The target is a DUF4406 domain-containing protein.

Target sequence: MKAMLSQPMGGKSDVEIVETRERAIAVLESKGYEVVNTLFTDEWYSSKSMAERGVVQVPLCFLAKSLENMSLCDAVYYCKGWEYARGCKIEHDAAVAYGLKIIYEEEN

Starting minibinder sequence: STLREQLQRAQEEFAQAKVEFADFLAEWRSQSPRSEDAFDFAEVDGMKFIYQSKIKDLAEEIAELKRLLAQ

This is the structural model for those sequences.
């Protein structure tokens, strides 16, 4: 089983982001999920490549990669505050519409 | 264009890319967590990749042009 994280980033410190991500991974692994990496390391997403391919809406290109990673997954984990972040909201709508398992960060 | 002109252009692009990256980082850190325009992980990671790779490529170009000019 594979899972992806949907993590809001706005206004958060690097420490908070790392701790939130580490907690989410631990929860997912305890449930038997392998976490899909969403890091951009491919030249396909370089500024040059995007320009050559005619990309106008760069943030949509990043969202498309996130949705492609979601296609590999049985579940998506939603970090607190996801309902305010544009990309997280769209990913949530997609997960609901396509019947993925949805896991929410604990409110505690 | 001459090697010297190419070097000046690359140095200007390098400085501009560093300014643009700093501006993005400041925007990210100033966002309200409740903003409907708030960044998610994919946007932050993707923009970091774009700026970091561009800065690295320009630094390598500058180093090569300086080497050629020193011959």
């Amino acid at each position: 089983m594979k899972a992806m994280l949907s993590q809001p980033m706005g206004g958060k410190s690097d420490v908070e982001i790392v701790e939130t991500r580490e907690r989410a991974i631990a929860v997912l692994e305890s449930k038997g999920y392998e976490v899909v990496n969403t890091l951009f390391t491919d030249e396909w997403y370089s500024s040059k490549s995007m320009a050559e391919r005619g990309v106008v809406q760069v943030p949509l290109c990043f969202l498309a990669k996130s949705l492609e990673n979601m296609s590999l997954c049985d579940a998506v984990y939603y970090c607190k505050g996801w309902e305010y972040a544009r990309g997280c909201k769209i990913e949530h709508d997609a997960a609901v519409a396509y019947g993925l398992k949805i896991i929410y960060e604990e409110e505690n | 264009s001459t090697l010297r002109e190419q070097l000046q252009r690359a140095q200007e692009e390098f400085a501009q890319a560093k300014v643009e990256f700093a501006d993005f980082l400041a925007e990210w850190r100033s966002q309200s967590p409740r903003s409907e325009d708030a960044f998610d992980f994919a946007e932050v990671d993707g923009m970091k990749f774009i700026y970091q790779s561009k800065i690295k490529d320009l630094a390598e170009e500058i180093a090569e042009l300086k080497r050629l000019l020193a011959q």

All structures and outcomes here are computed rather than measured, so real binding may differ.

Q: The starting binder is the first template, the design to beat. In its second helix, F41 lies against target M9, R21, T38 and L39 and forms a backbone hydrogen bond with target Q7. Does F41M strengthen or weaken the complex?

A: It is predicted to do neither, and the template stays. M41 keeps the backbone bond and touches target L5, Q7 and M9, while nearby binder residues lose some packing. The aromatic ring appears dispensable.

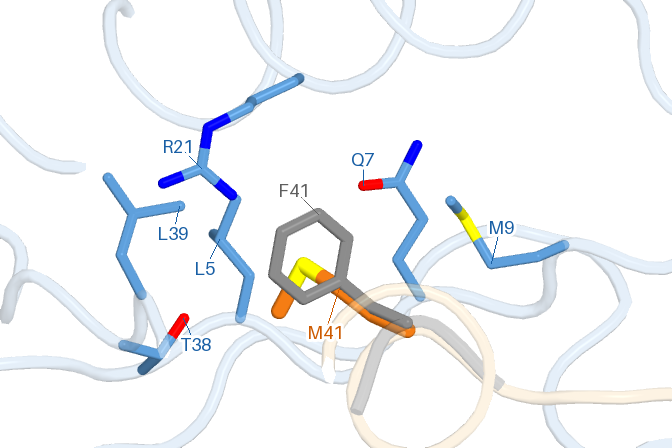
F41M beside target Q7, M9, R21 and L39, with the old side chain gray, the new one orange and target residues blue. In every panel, a dashed line is a polar contact in that particular model; the description keeps to bonds found in a majority of the models.

Q: In the binder's loop, F39 pairs its backbone with those of target M9 and G10. In the second helix, M47 rests on target F62. How does F39D/M47V change affinity for the target?

A: It probably lowers it sharply, and the template is retained. The variant cannot be placed reliably, so its contacts are unknown. Aspartate may disturb the loop, or the shorter, branched valine may serve the helix poorly, but the effects cannot be separated.

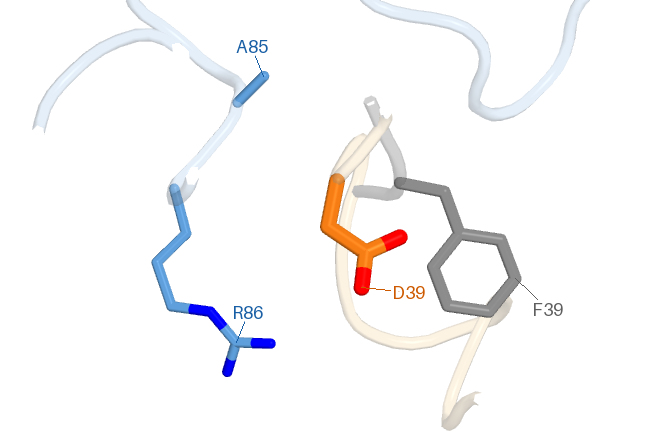
F39D with target A85 and R86.

Q: Binder P33, in the loop, grazes target G10 and Y84, while G46, in the second helix, just reaches target F40 and F62. Imagine a variant differing from the template only by P33Y/G46V. How would its affinity compare?

A: Much lower affinity is predicted, with no dependable bound structure, and the variant is dropped. Losing proline could loosen the loop, and valine could crowd a spot where glycine lets the helix approach the target. Either or both may be responsible.

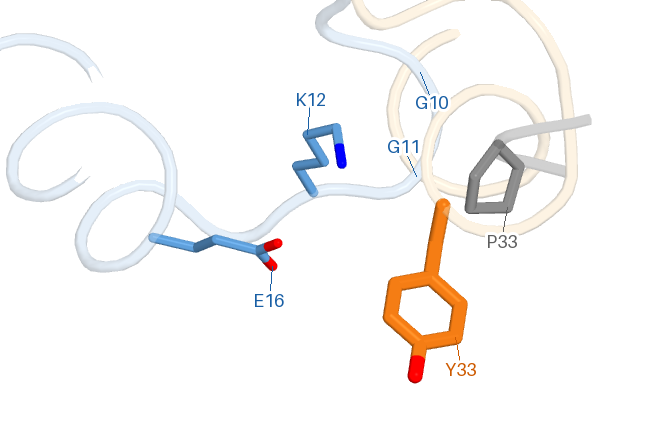
P33Y, overlaid on the template's pose, near target G10, G11, K12 and E16.

Q: Binder F39 hydrogen-bonds through its backbone to target M9 and G10, and binder G46 sits at the edge of target F40 and F62. Does F39Q/G46N strengthen or weaken the complex?

A: It greatly weakens the predicted complex, so the template stands. How this variant would dock is uncertain. Both positions have now fared badly in different pairings, which suggests a need for the ring at 39, the small size at 46, or both, without isolating either.

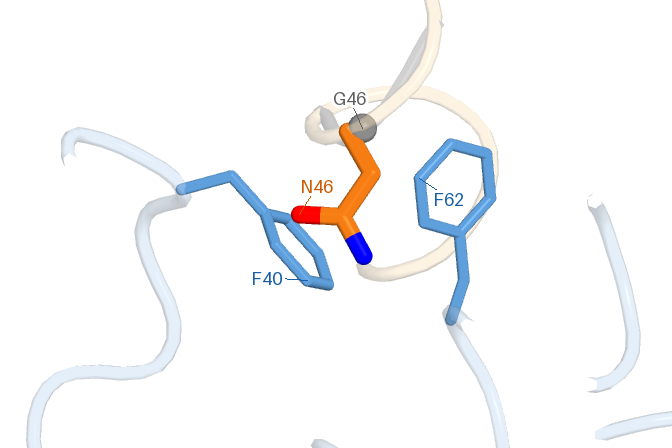
G46N, superimposed on the template's pose, with target F40 and F62.

Q: Early in the binder's second helix, F41 contacts target Q7, M9, R21, T38 and L39. Nearby, binder E43 touches target P59 and forms a salt bridge with target R86. How does F41A/E43D change affinity?

A: It probably raises it, and this variant becomes the template. A41 keeps the backbone bond to target Q7 and the contact with M9, while D43 keeps the salt bridge. Binder R29 and D40 gain hydrogen bonds to the backbones of target K12 and C88, respectively, although some contacts with target L39 and F40 disappear. Smaller side chains may let the binder settle more comfortably, but neither mutation can take sole credit.

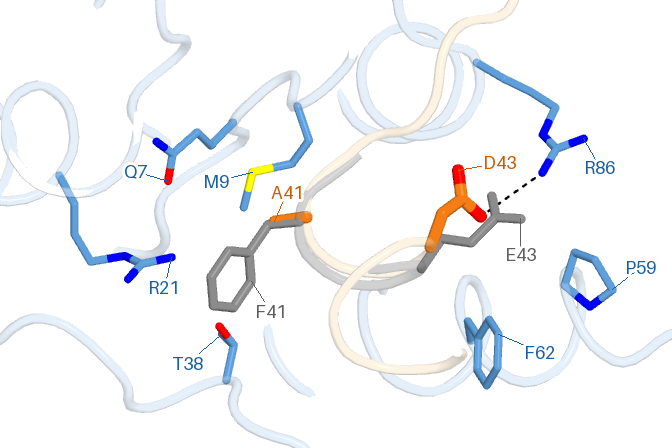
F41A/E43D amid target Q7, M9, P59 and R86.

Q: A42, in the binder's second helix, sets its methyl group against target F62. Imagine the new template with only A42S added. How would its affinity compare?

A: Comparable affinity is expected, and alanine stays. S42 still meets target F62. Elsewhere, gains such as a salt bridge from binder D45 to target R21 accompany losses such as the bond from binder D40 to target C88. Serine seems small enough to fit without offering a net advantage.

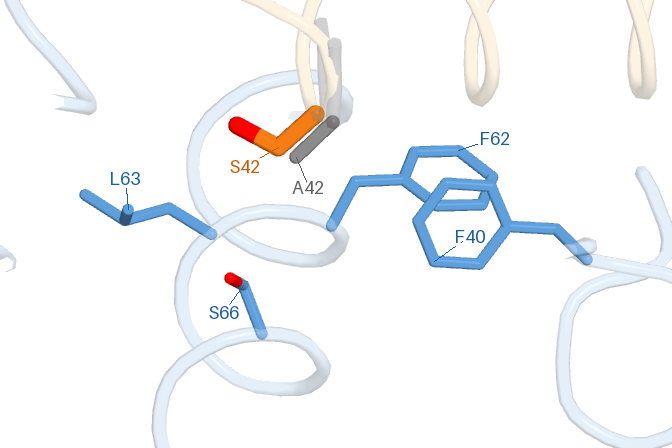
A42S with target F40, F62, L63 and S66.

Q: Binder Q31, in the loop, leans on target G10 and shares a backbone hydrogen bond with target G11. Does Q31T strengthen or weaken the complex?

A: It weakens the modelled complex severely and is discarded. T31 preserves both interactions, so the contacts do not explain the result. One possibility is that threonine, which branches close to the backbone, suits this loop's shape poorly.

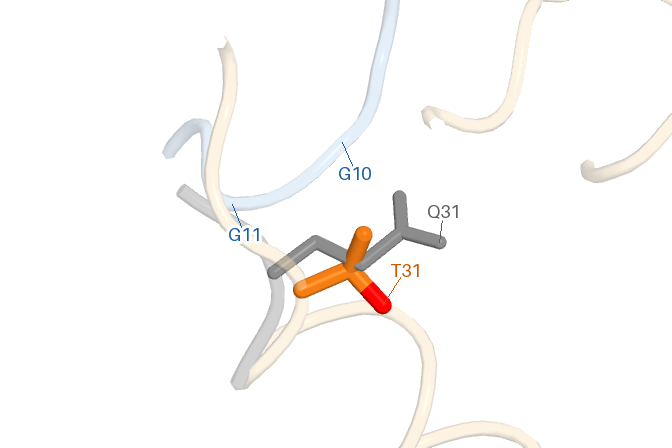
Q31T next to target G10 and G11.

Q: Binder E36, in the loop, forms a salt bridge with target K89. F49, in the binder's second helix, nestles among target F40, T41, D42, Y45 and S46. How does E36R/F49L change affinity?

A: It probably lowers it a great deal, leaving the template in place. No trustworthy arrangement of the complex emerges. Arginine would bring a positive charge toward the target's lysine, and leucine may cover less of the patch that the ring occupied. Either could account for the drop.

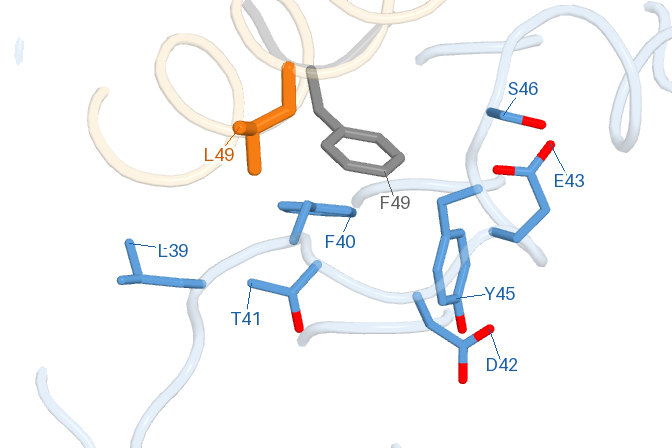
F49L, placed on the template's pose, with target F40, T41, D42, Y45 and S46.

Q: In the binder's loop, A38 makes backbone hydrogen bonds with target Y84 and R86. Binder D40 touches target G87 and bonds to the backbone of C88, close to the like charge of target E91. Imagine adding only A38W/D40Y. How would affinity compare?

A: Far lower affinity is predicted, and neither mutation is kept. The binding geometry is unresolved. Although the charge repulsion would be gone, large rings may not fit where the two backbones run so close together.

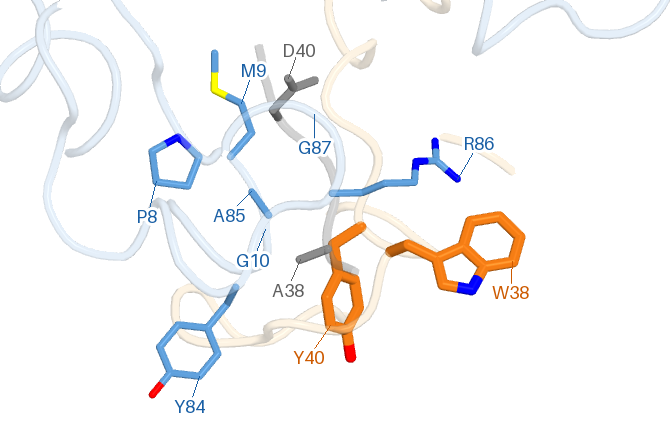
A38W/D40Y, overlaid on the template's pose, near target M9, Y84, R86 and G87.

Q: Binder Q31 contacts target G10 and G11, and S35, further along the loop, brushes target Y84. Does Q31I/S35R strengthen or weaken the complex?

A: It is predicted to weaken it, so the template holds. I31 retains the backbone bond to target G11 but leaves G10, and R35 still only skims target Y84. Binder W28, R29 and D37 lose hydrogen bonds to target M9, K12 and Y84, respectively. Isoleucine branches like threonine and might likewise strain the loop, though S35R could contribute.

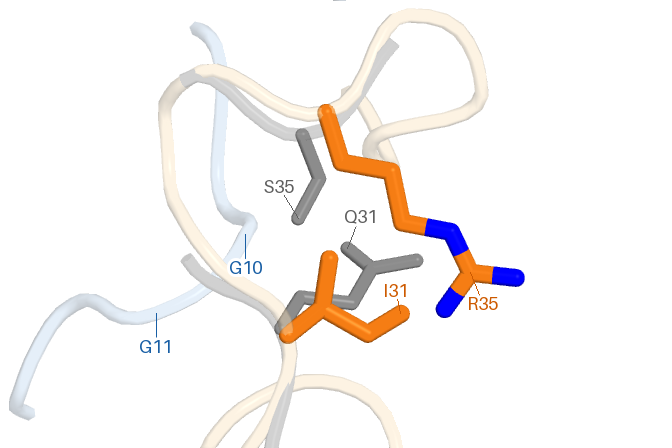
Q31I/S35R with target G10 and G11.

Q: In the binder's second helix, D43 pairs with the charge of target R86, while S53 lightly touches target S46 and S47. How does D43E/S53N change affinity?

A: It probably lowers it, and the variant is set aside. E43 reaches target P59 but loses the salt bridge, and N53 only grazes target S46. Backbone bonds from the loop to target Y84 and R86 also go, as does the contact of binder A42 with target F62. The shorter acid may fit this template better, but glutamate did form the bridge in the starting design, and S53N may share the blame.

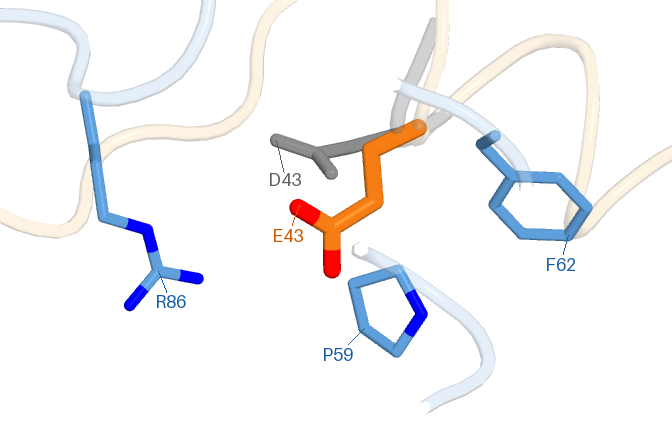
D43E beside target P59, F62 and R86.

Q: Binder A42 and D45, in the second helix, lie against target F62 and F40, respectively. Imagine a variant that differs only by A42F/D45M. How would its affinity compare?

A: The computed affinity is much lower than the template's, and the pair is rejected. There is no reliable structure to inspect. Hydrophobic side chains often suit aromatic neighbors, but a site that accepts alanine or serine may lack room for phenylalanine. The part played by D45M is unknown.

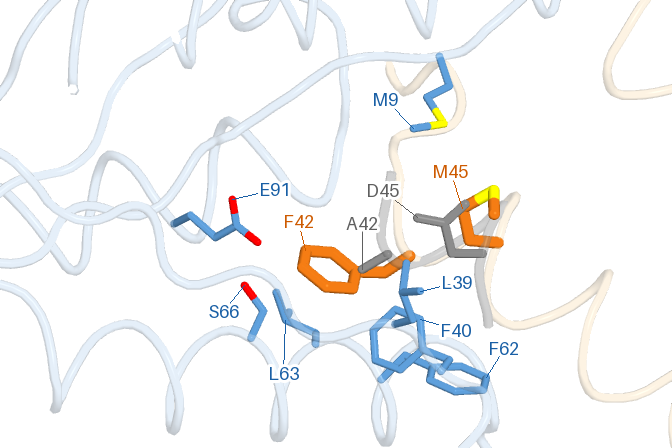
A42F/D45M among target L39, F40, F62, L63 and S66.

Q: R34, in the binder's loop, rests against target Y84. Does R34K strengthen or weaken the complex?

A: It does neither in the prediction, and arginine remains. K34 lies against the same tyrosine. Both side chains are long and positively charged, so the guanidinium group itself seems unnecessary here.

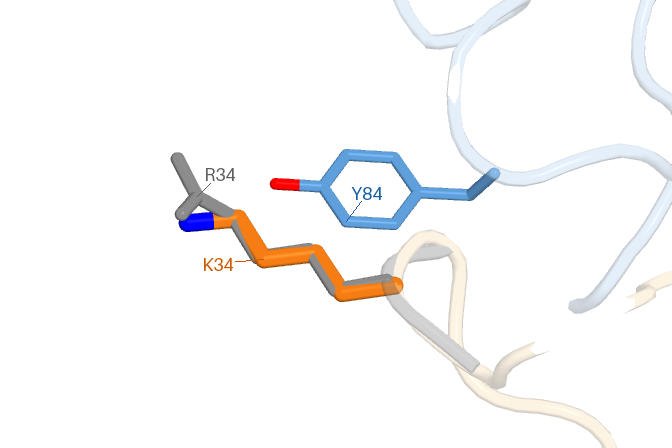
R34K alongside target Y84.

Q: Binder D37, also in the loop, has a backbone hydrogen bond with target Y84 and a salt bridge with target K89. How does D37W change affinity?

A: It probably lowers it steeply, so aspartate stays. W37 keeps the backbone bond and lies against target R86 and K89, but the salt bridge is gone, and binder W28 loses its packing against target M9. The added surface apparently cannot replace a negative charge beside this basic patch.

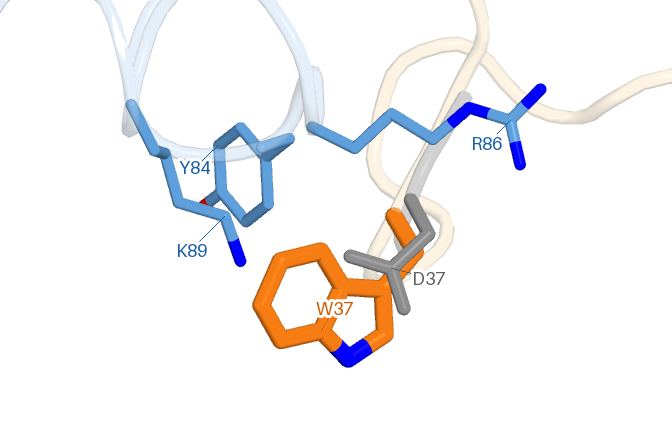
D37W with target Y84, R86 and K89.

Q: I50, in the binder's second helix, contacts target S47, M50 and F62. Imagine a variant differing only by I50Y. How would its affinity compare?

A: Much higher affinity is predicted, and this variant becomes the template. Y50 keeps those contacts and extends to target V58. Binder M47 also gains target V58 and P59, and binder F39 meets target R86. In exchange, binder R29 lets go of target K12 and D14, and binder A41 of target M9. The larger ring likely fills this mostly hydrophobic patch more completely.

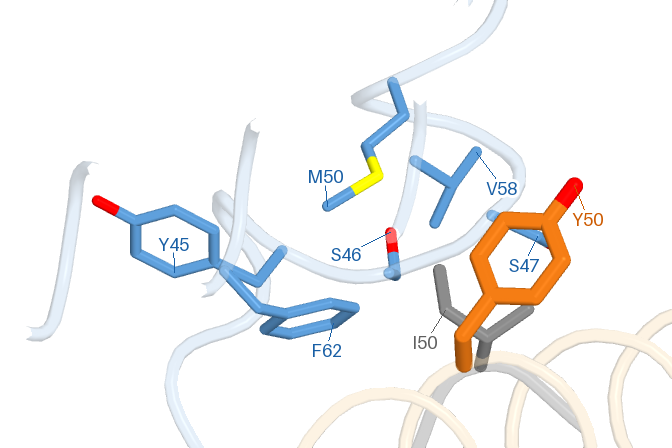
I50Y among target S47, M50, V58 and F62.

Q: Binder G46, a helical turn before Y50, makes only glancing contact with target F40 and F62. Does G46L strengthen or weaken the complex?

A: It is expected to weaken it greatly, and glycine is kept. L46 touches target Y45, F62 and K65, and other contacts appear, including a salt bridge from binder E36 to target K89. However, binder F39 loses its backbone bond to target G10 and its packing against R86, while binder A42 parts from target F62. Leucine may wedge the helix out of position, an idea that also fits the paired variants carrying valine or asparagine here.

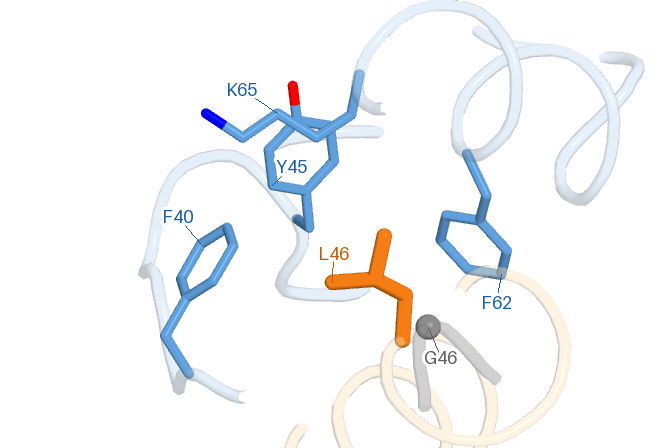
G46L with target F40, Y45, F62 and K65.

The best design overall carries F41A/E43D/I50Y and is predicted to bind far better than the starting minibinder.

Final sequence: STLREQLQRAQEEFAQAKVEFADFLAEWRSQSPRSEDAFDAADVDGMKFYYQSKIKDLAEEIAELKRLLAQ

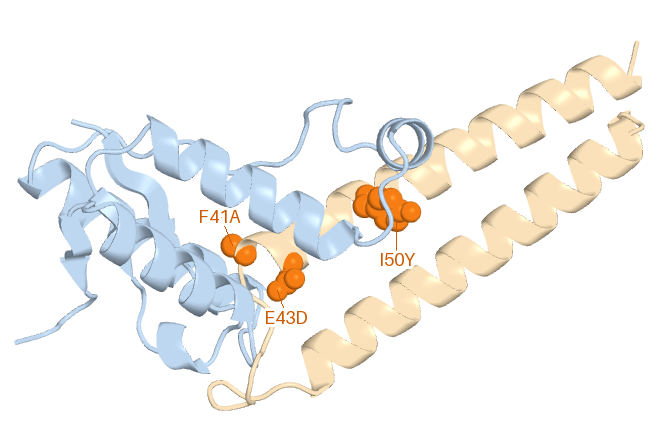
The whole final complex, with the target pale blue, the binder pale orange and the side chains that differ from the start as orange spheres.

For this target, the predictions favor a binder whose loop and following residues hug the target's backbone. Binder Q31, D37, A38, F39 and A41 supply backbone hydrogen bonds to target Q7, M9, G10, G11, Y84 and R86, while W28 in the first helix covers target M9 and I17. An acid is favored at binder position 37, facing target K89, and aspartate at 43 pairs with target R86.

Along the binder's second helix, the predictions favor small residues at 42 and 46, with alanine sufficient at 41. Bulk belongs further along, most clearly as tyrosine at 50 against target M50, V58 and F62. Binder M47 sits beside it, and binder F49 covers target F40 and Y45.

The clearest things to avoid in the binder are leucine at 46, threonine at 31 and tryptophan in place of the acid at 37. Large rings at 38, 40 or 42 and the loss of phenylalanine at 39 or 49 also look unfavorable, though that evidence comes only from paired mutations.